# Editing an antibody against a molybdopterin synthase sulfur carrier subunit

A lysine projects from an acidic loop of the target, the molybdopterin synthase sulfur carrier subunit from Bacteroidota, and meets both chains of an antibody Fv. Every structure and binding change described here is computed, and none is confirmed by measurement.

Target sequence: MKSFKILTFGITREITGQSPLIFESDAANVSELKSALMQQFPALKDLKSLAISVNQQYAEDFDKLETKDEIALIPPVAGG

Starting antibody: VH: QITLKESGPTLVKPTQTLTLTCTFSGFSLPLDIQEFSWIRQPPGKALEWLASILGSSPLDNNPSLKSRLTVTKDTSKNQVVLTMTNMDPVDTATYYCARMSNLRNSDEPSGIWGQGTLVTVSS VL: DIQMTQSPSSLSTSVGDRVTITCRASQDVREWLAWYQQKPGKAPKLLIYAADDLESGVASRFSGSGSGTDFTFTISSLQPEDVATYFCQQDLFYPWTFGQGTKLEIK

Co-folded model of the target and the binder:
């Protein structure tokens, strides 16, 4: 079980209730992390989109994760 | 070349509002997910974190100063702006803006600080 | 708020010596600890982040170790240009907090 530091803001802070969120998961990549987050915080599934940043870059689903990575939940932007 | 530069008044009277601007350039990474911070250092004292902003959303403010601080970001102007109300002589310090991020697997520096600007609060 | 306690507060040693500075957090900050160097009149310079990751362009004589509450910063062989004040900082929980610093001088 890994412990991730996840920054949340806007609607993702409201849904998760905190920033930073300390999230325990066995997720090895971004796709697995998204799935784990949506299972614990079902309201994330209701968003138009949910992007993940890793070390201040937008991440792809297969990108590997380490506990020292800085992760953020990027909410959808209006006007898009 | 990534740069951050603080600008604003260097002398402020007690009770006035301080507005400092951090102008940034040279970033190759997406600006809408960059975290910027304001930190200050009173002469001869430790650094004190003031506030951070990610994208256009404030993350948090130092709770001892919370009601006095506002941070905004204008990516079209490459600027992050700190506003601090009701200045007092104890607020005399060098004010820094910084990008404090973990850029594992990148040749870009993770921590980049501006040179700082000394703000003196005095009658 | 998380208190960061550095030891020693000052240190004077010789060129070529190994330097060790410690930092203790008042609660578990996992790996989220950074080390900075600051010279008079200059902005802090990040040396180590995430406890043991060396910042780009920083000399390999600098290193960090530890996790949780106890952290160590090491200069393997002190150079004249390393005269500075060194700070630890945790960045897991807001407010981010800094140690008071360790002033390093050469005998």
């Amino acid at each position: 079980m890994k412990s991730f530091k996840i920054l949340t803001f806007g609607i993702t802070r409201e849904i998760t209730g905190q920033s930073p969120l300390i999230f325990e998961s066995d997720a090895a990549n971004v796709s697995e992390l998204k799935s784990a987050l949506m299972q614990q915080f079902p309201a994330l599934k209701d968003l138009k989109s949910l992007a993940i940043s890793v070390n201040q870059q937008y991440a792809e689903d297969f990108d590997k994760l380490e506990t020292k990575d800085e992760i953020a939940l990027i909410p959808p932007v209006a006007g898009g | 070349q990534i740069t951050l530069k603080e600008s604003g008044p260097t002398l402020v009277k007690p009770t006035q509002t301080l507005t400092l601007t951090c102008t940034f350039s040279g970033f190759s990474l997406p600006l809408d997910i960059q975290e910027f911070s304001w930190i200050r250092q009173p002469p001869g004292k430790a650094l004190e974190w003031l506030a951070s902003i990610l994208g256009s959303s404030p993350l948090d403010n130092n709770p001892s100063l919370k009601s006095r601080l506002t941070v905004t970001k204008d990516t079209s102007k490459n600027q992050v702006v700190l506003t601090m109300t009701n200045m007092d002589p104890v607020d005399t310090a060098t004010y820094y803006c910084a990008r404090m991020s973990n850029l594992r697997n990148s040749d870009e520096p993770s921590g980049i600080w501006g040179q700082g600007t000394l703000v003196t609060v005095s009658s | 708020d998380i208190q960061m306690t550095q030891s020693p507060s000052s240190l004077s040693t010789s060129v070529g010596d190994r330097v060790t500075i410690t930092c203790r957090a008042s609660q578990d900050v996992r790996e989220w600890l950074a080390w900075y160097q600051q010279k008079p009149g200059k902005a802090p310079k990040l040396l180590i982040y995430a406890a043991d990751d060396l910042e780009s362009g920083v000399a390999s004589r600098f290193s960090g170790s530890g996790s949780g509450t106890d952290f160590t910063f090491t200069i393997s062989s002190l150079q004249p240009e390393d005269v500075a004040t060194y700070f630890c900082q945790q960045d897991l929980f807001y407010p981010w907090t800094f140690g008071q610093g360790t002033k390093l001088e050469i005998k």

Numbering runs sequentially along each chain, with no antibody scheme, and the lysine is target K68. Each variant is built on and compared with the reference, the best design so far.

## Light-chain R30G

What follows when CDR-L1 loses an arginine side chain through R30G?

Predicted binding is about the same. Arginine hydrogen-bonds to target S3, whereas glycine makes no lasting contact, so that bond appears dispensable. The starting design remains the reference.

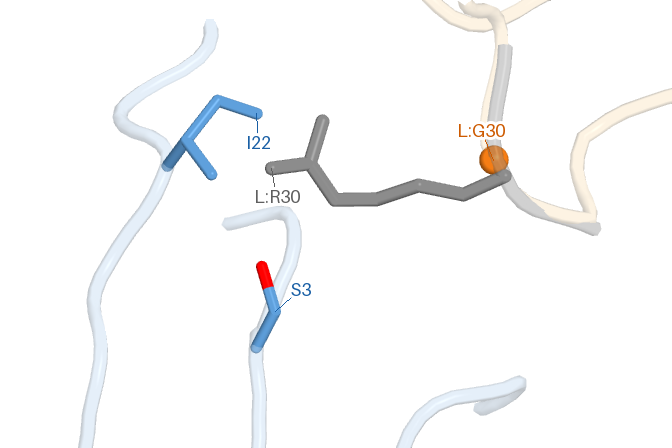
Light-chain R30G beside target S3 and I22, with the old side chain gray, the new one orange and target residues blue. These views use one predicted model apiece and draw its polar contacts as dashes; only those that persist from model to model count as bonds in the text.

## Light-chain D52F

How does D52F, trading a CDR-L2 charge for an aromatic ring, affect binding?

The edit is computed to be neutral and is set aside. The aspartate's salt bridge to target K68 disappears, as does a backbone hydrogen bond from light-chain A50, and phenylalanine finds no steady partner. Light-chain D53 also pairs with that lysine and may suffice.

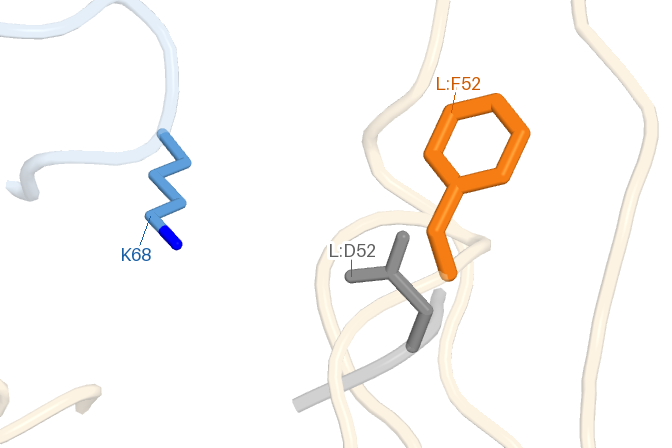
Light-chain D52F beside target K68.

## Heavy-chain R104D and light-chain D52E

What if R104D reverses a CDR-H3 charge while D52E lengthens the CDR-L2 acid?

The pair brings a predicted loss and is dropped. In the reference, the arginine forms salt bridges with target E66 and D69, and the aspartate with target K68. The variant cannot be placed reliably, so its contacts are unknown. Repulsion between the new heavy-chain acid and the target's acids is plausible, though neither edit is tested alone.

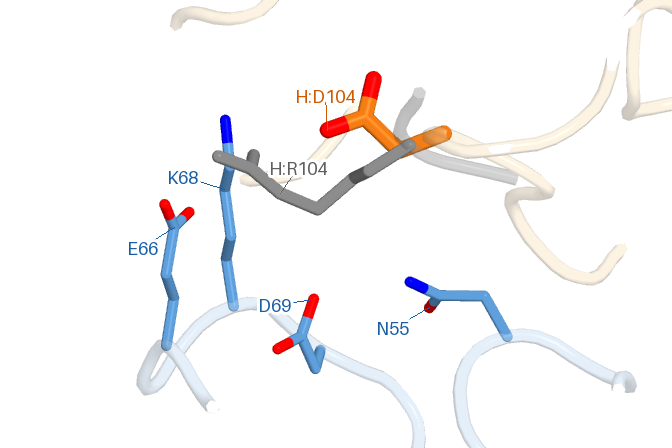
Heavy-chain R104D with target N55, E66, K68 and D69.

## Heavy-chain L103Y

Does the larger ring of L103Y make a difference in CDR-H3?

Little change is predicted, and leucine stays. Leucine rests against target Q56 and tyrosine against neighboring N55, apparently an even exchange.

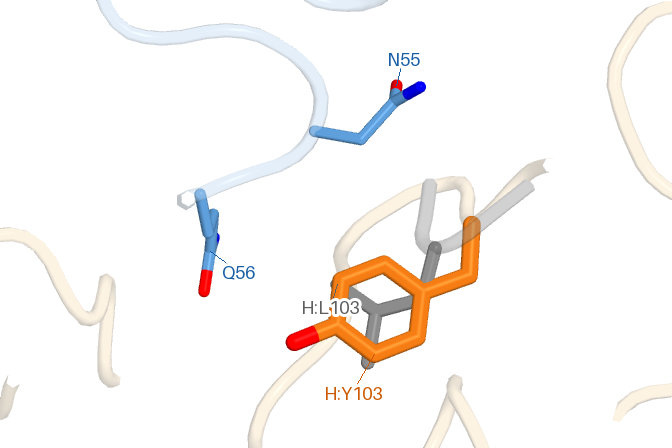
Heavy-chain L103Y near target N55 and Q56.

## Heavy-chain I33L and M100L

What comes of two hydrophobic swaps, I33L in CDR-H1 and M100L in CDR-H3?

Together they are predicted to boost binding, and this variant becomes the reference. Leucine 33 keeps isoleucine's contacts with target Q56, Q57, Y58 and I74 and adds S53. Neither residue at heavy-chain position 100 touches the target steadily. Leucine's different branching may fit the patch better, but an indirect contribution from M100L remains possible.

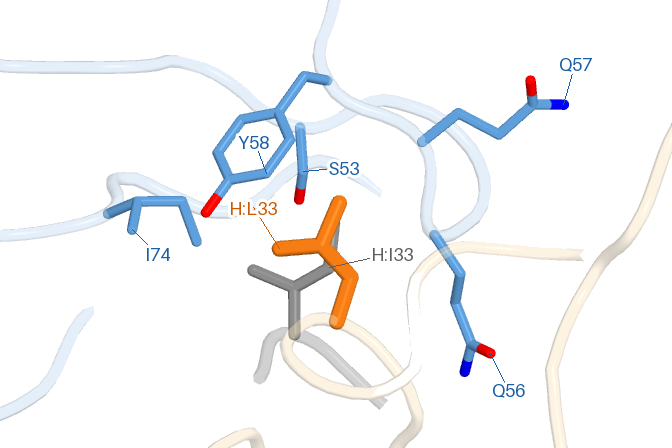
Heavy-chain I33L among target S53, Q56, Q57, Y58 and I74.

## Heavy-chain Q34N

Q34N shortens a CDR-H1 amide by one carbon; with what result?

The edit is computed to be unfavorable, so glutamine stays. Glutamine hydrogen-bonds to target Q56, which asparagine only grazes, suggesting that reach matters. Heavy-chain S101 also loses its hydrogen bond to target E70.

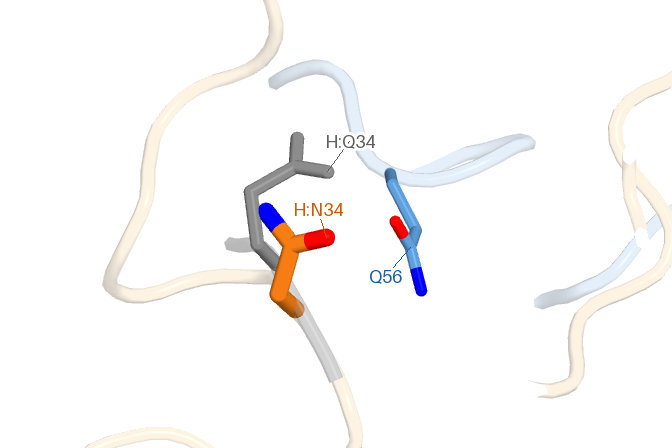
Heavy-chain Q34N beside target Q56.

## Light-chain Y94D

How does CDR-L3 fare when Y94D replaces a ring with a short acid?

This is a predicted loss, and tyrosine is retained. Tyrosine brushes target L7, while aspartate brushes S19. Such faint contacts explain little, although a charge may be poorly suited to this hydrophobic neighborhood. Heavy-chain L59 also loses a backbone hydrogen bond to target R13.

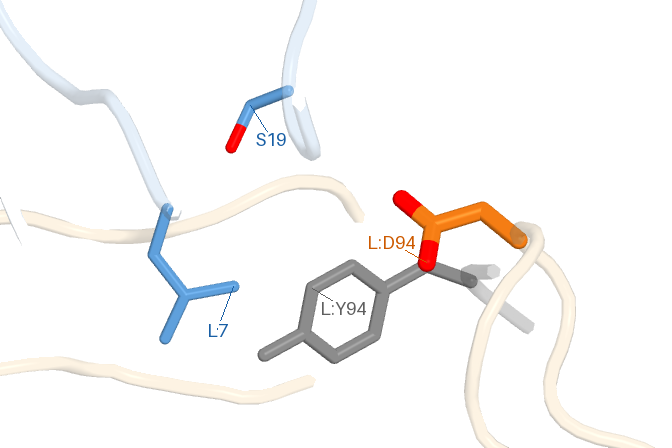
Light-chain Y94D with target L7 and S19.

## Heavy-chain L33I and R104Y

What happens when L33I restores the CDR-H1 isoleucine and R104Y puts tyrosine in CDR-H3?

A large loss is predicted, and both edits are discarded. No trustworthy bound structure emerges. Tyrosine cannot reproduce arginine's salt bridges to target E66 and D69, and isoleucine may forfeit the contact with target S53. Both variants lacking the arginine have uncertain placement, which hints that it anchors the interface without isolating its effect.

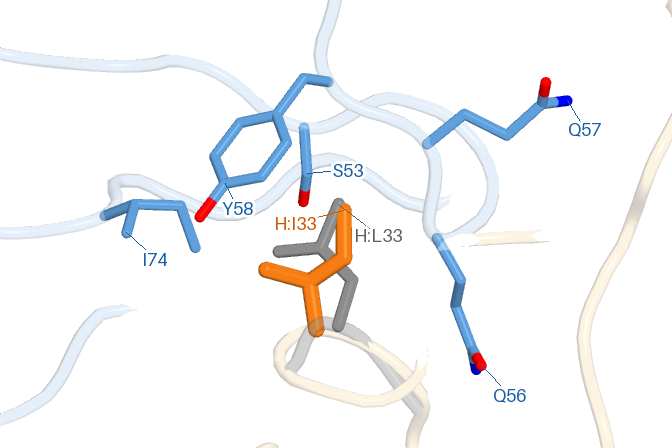
Heavy-chain L33I among target S53, Q56, Q57, Y58 and I74.

## Heavy-chain N102S and light-chain D53S

What do two serines, N102S in CDR-H3 and D53S in CDR-L2, do together?

They are predicted to diminish binding and are not kept. The asparagine lightly touches target N55, K68 and E70, and its replacement makes a backbone hydrogen bond to E70. On the light chain, a salt bridge to target K68 becomes a hydrogen bond. Weaker charge pairing could contribute, but D52F removes a similar bridge harmlessly, so either edit may be responsible.

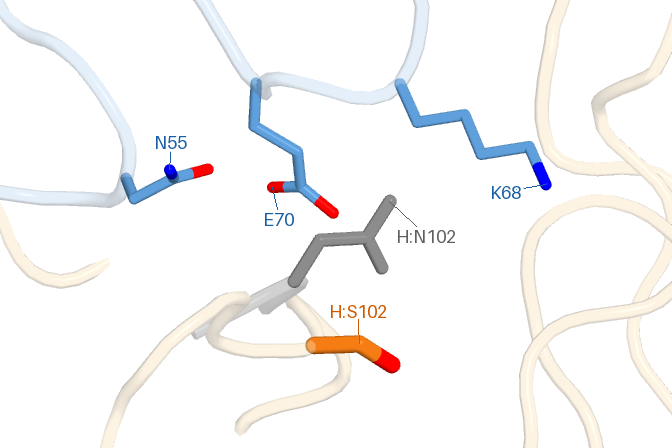
Heavy-chain N102S near target N55, K68 and E70.

## Heavy-chain S101T

Does the extra methyl group of S101T matter in CDR-H3?

Computed binding holds level, and the reference stands. Like serine, threonine lies against target Q56 and hydrogen-bonds to E70. It lacks serine's hydrogen bond to Q56, a change that new contacts elsewhere may offset.

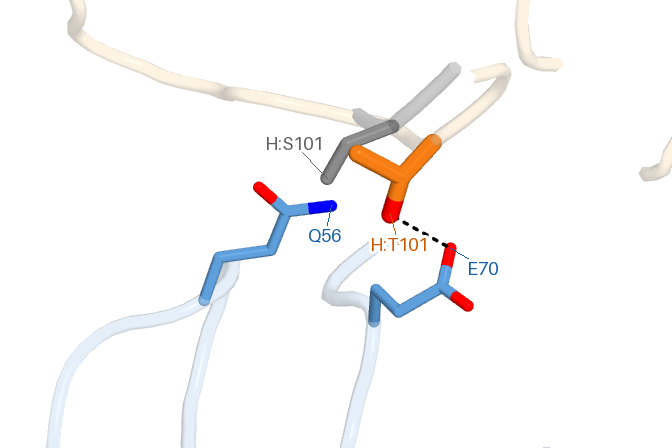
Heavy-chain S101T with target Q56 and E70.

## Heavy-chain S57A

What is the effect of removing a CDR-H2 hydroxyl with S57A?

The prediction is essentially unchanged, so serine stays. Serine sits against target F9 and alanine just skims it, suggesting that this small contact contributes little.

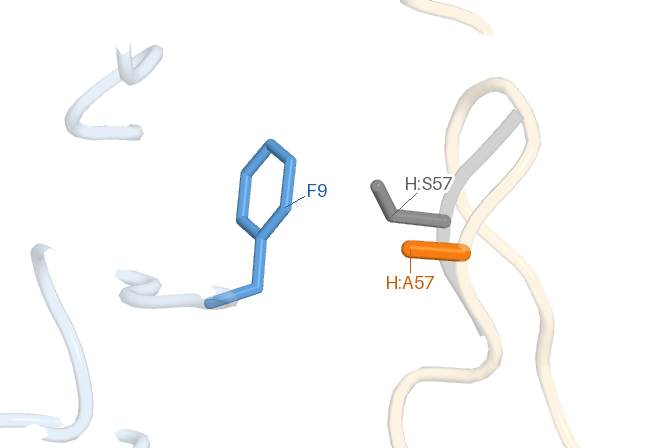
Heavy-chain S57A beside target F9.

## Light-chain W32Y

How does W32Y, exchanging one CDR-L1 aromatic for another, turn out?

It gives a predicted loss, and tryptophan remains. Tryptophan spreads across target K5, K68, D69 and E70. Tyrosine keeps only K5 of these and adds a hydrogen bond to the target T67 backbone, which apparently cannot replace the broad coverage of the double ring.

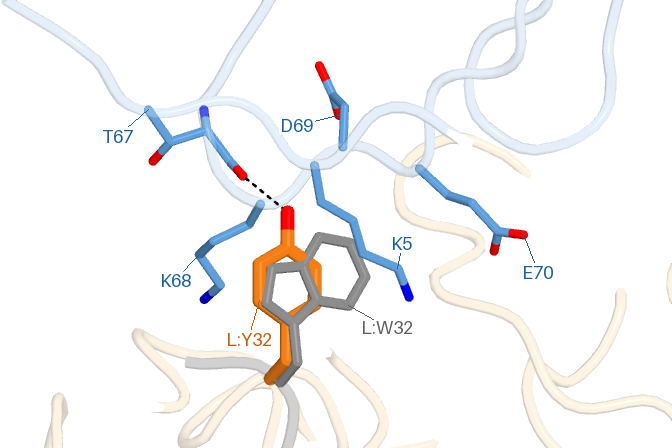
Light-chain W32Y among target K5, T67, K68, D69 and E70.

## Heavy-chain P30S

What does P30S do by replacing a proline in CDR-H1?

It is computed to be unfavorable and is left behind. Proline only grazes target Q56, and serine has no stable contact. Nearby, however, heavy-chain D32 stops resting on target Y58, and heavy-chain Q34 loses its hydrogen bond to target Q56. Proline's rigidity probably holds these neighbors in place.

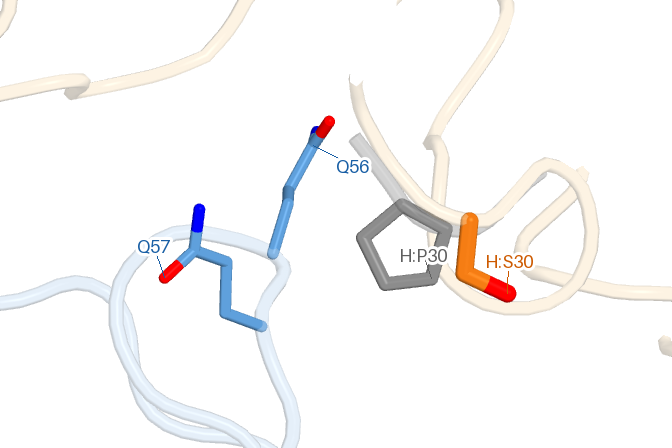
Heavy-chain P30S near target Q56 and Q57.

## Heavy-chain L103H

How does histidine compare with leucine in CDR-H3 when the edit is L103H?

The result is a predicted gain, making this the reference. Leucine here contacts target N55 and Q56, histidine only Q56. Light-chain A50 regains contact with target K68, but several hydrogen bonds vanish, so the contacts do not readily explain the gain. A compact polar ring may suit these target amides better than leucine or the bulkier tyrosine.

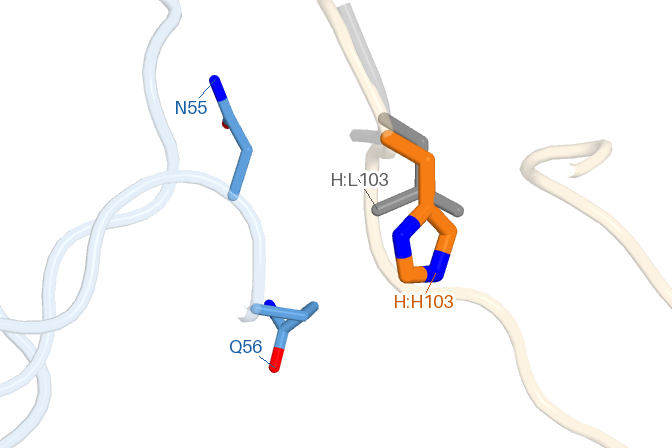
Heavy-chain L103H near target N55 and Q56.

## Light-chain A50H

What about a histidine in CDR-L2, through A50H?

No appreciable change is computed, and alanine is kept. Both residues lie against target K68, though histidine lacks the backbone hydrogen bond. Contacts gained and lost elsewhere seem to balance.

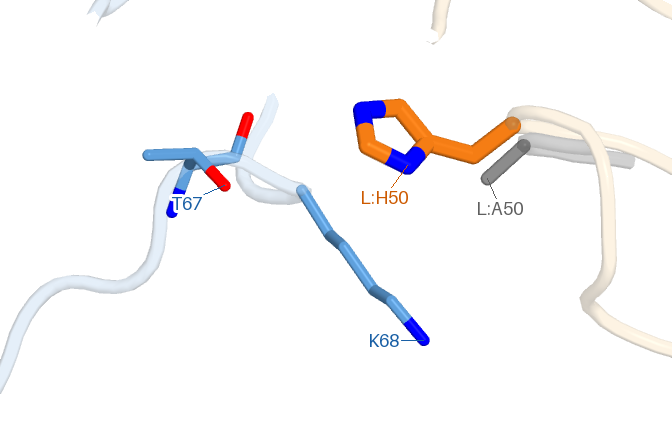
Light-chain A50H with target T67 and K68.

## Heavy-chain L54F

What follows when L54F enlarges a hydrophobic side chain in CDR-H2?

The edit is computed to be favorable and joins the reference. Leucine reaches only target F9, whereas phenylalanine contacts L7, F9, A72 and I74. The flat ring probably buries more of this nonpolar patch, which lies largely on the target's strands.

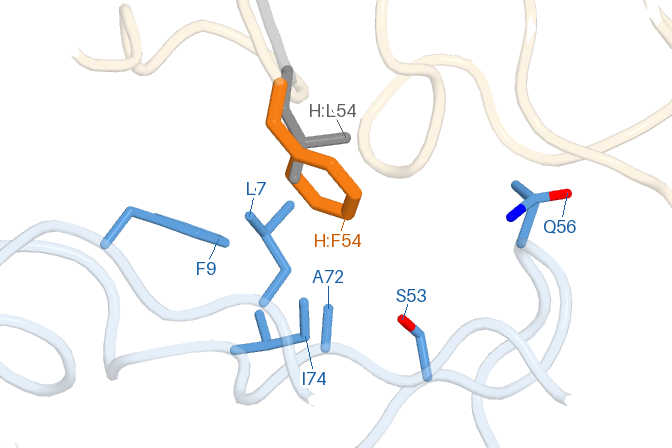
Heavy-chain L54F among target L7, F9, S53, Q56, A72 and I74.

## Light-chain L92Y

How does a similar enlargement, L92Y, play out in CDR-L3?

It is predicted to diminish binding, so leucine stays. Leucine touches both target K5 and I22, but tyrosine only I22. The aliphatic side chain may fit better alongside the lysine's hydrocarbon stem.

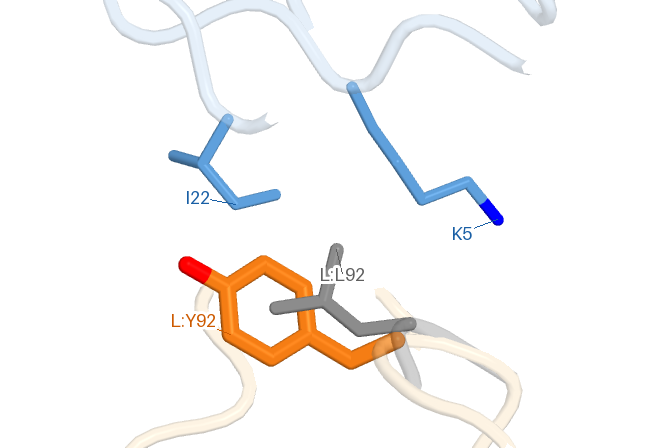
Light-chain L92Y beside target K5 and I22.

## What this target wants from a binder

The best design carries heavy-chain I33L, L54F, M100L and L103H. It shows a large predicted gain over the start, with a confidently modelled interface.

Final antibody: VH: QITLKESGPTLVKPTQTLTLTCTFSGFSLPLDLQEFSWIRQPPGKALEWLASIFGSSPLDNNPSLKSRLTVTKDTSKNQVVLTMTNMDPVDTATYYCARLSNHRNSDEPSGIWGQGTLVTVSS VL: DIQMTQSPSSLSTSVGDRVTITCRASQDVREWLAWYQQKPGKAPKLLIYAADDLESGVASRFSGSGSGTDFTFTISSLQPEDVATYFCQQDLFYPWTFGQGTKLEIK

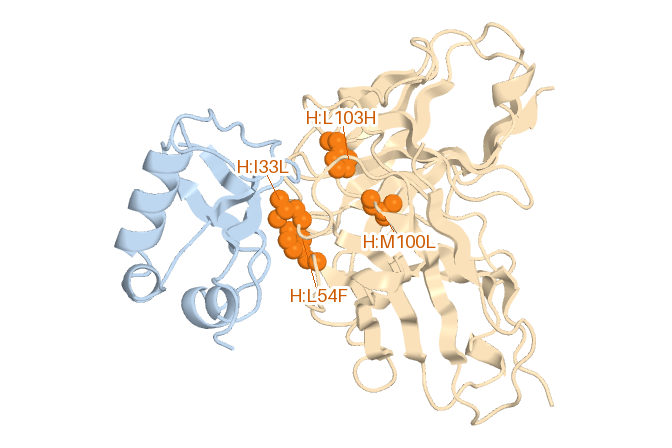
The final complex, with the target pale blue, the binder pale orange and side chains that differ from the start as orange spheres.

On the heavy chain, the predictions favor phenylalanine at 54 over the target's nonpolar patch, and leucine at 33, tested together with leucine at 100. Around target Q56 they favor a full-length glutamine at heavy-chain 34, a loop-stiffening proline at 30 and histidine at 103, which hydrogen-bonds to Q56 in the final model. Heavy-chain R104 appears worth preserving opposite target E66 and D69, although that evidence comes from paired edits.

On the light chain, they favor a broad tryptophan at 32, leucine over tyrosine at 92 and tyrosine over aspartate at 94. Light-chain positions 30, 50 and 52 and heavy-chain positions 57 and 101 tolerate the single edits tried. The predictions discourage combining heavy-chain N102S with light-chain D53S, trading broad packing for a lone hydrogen bond, and assuming that a residue with little direct contact is free to change.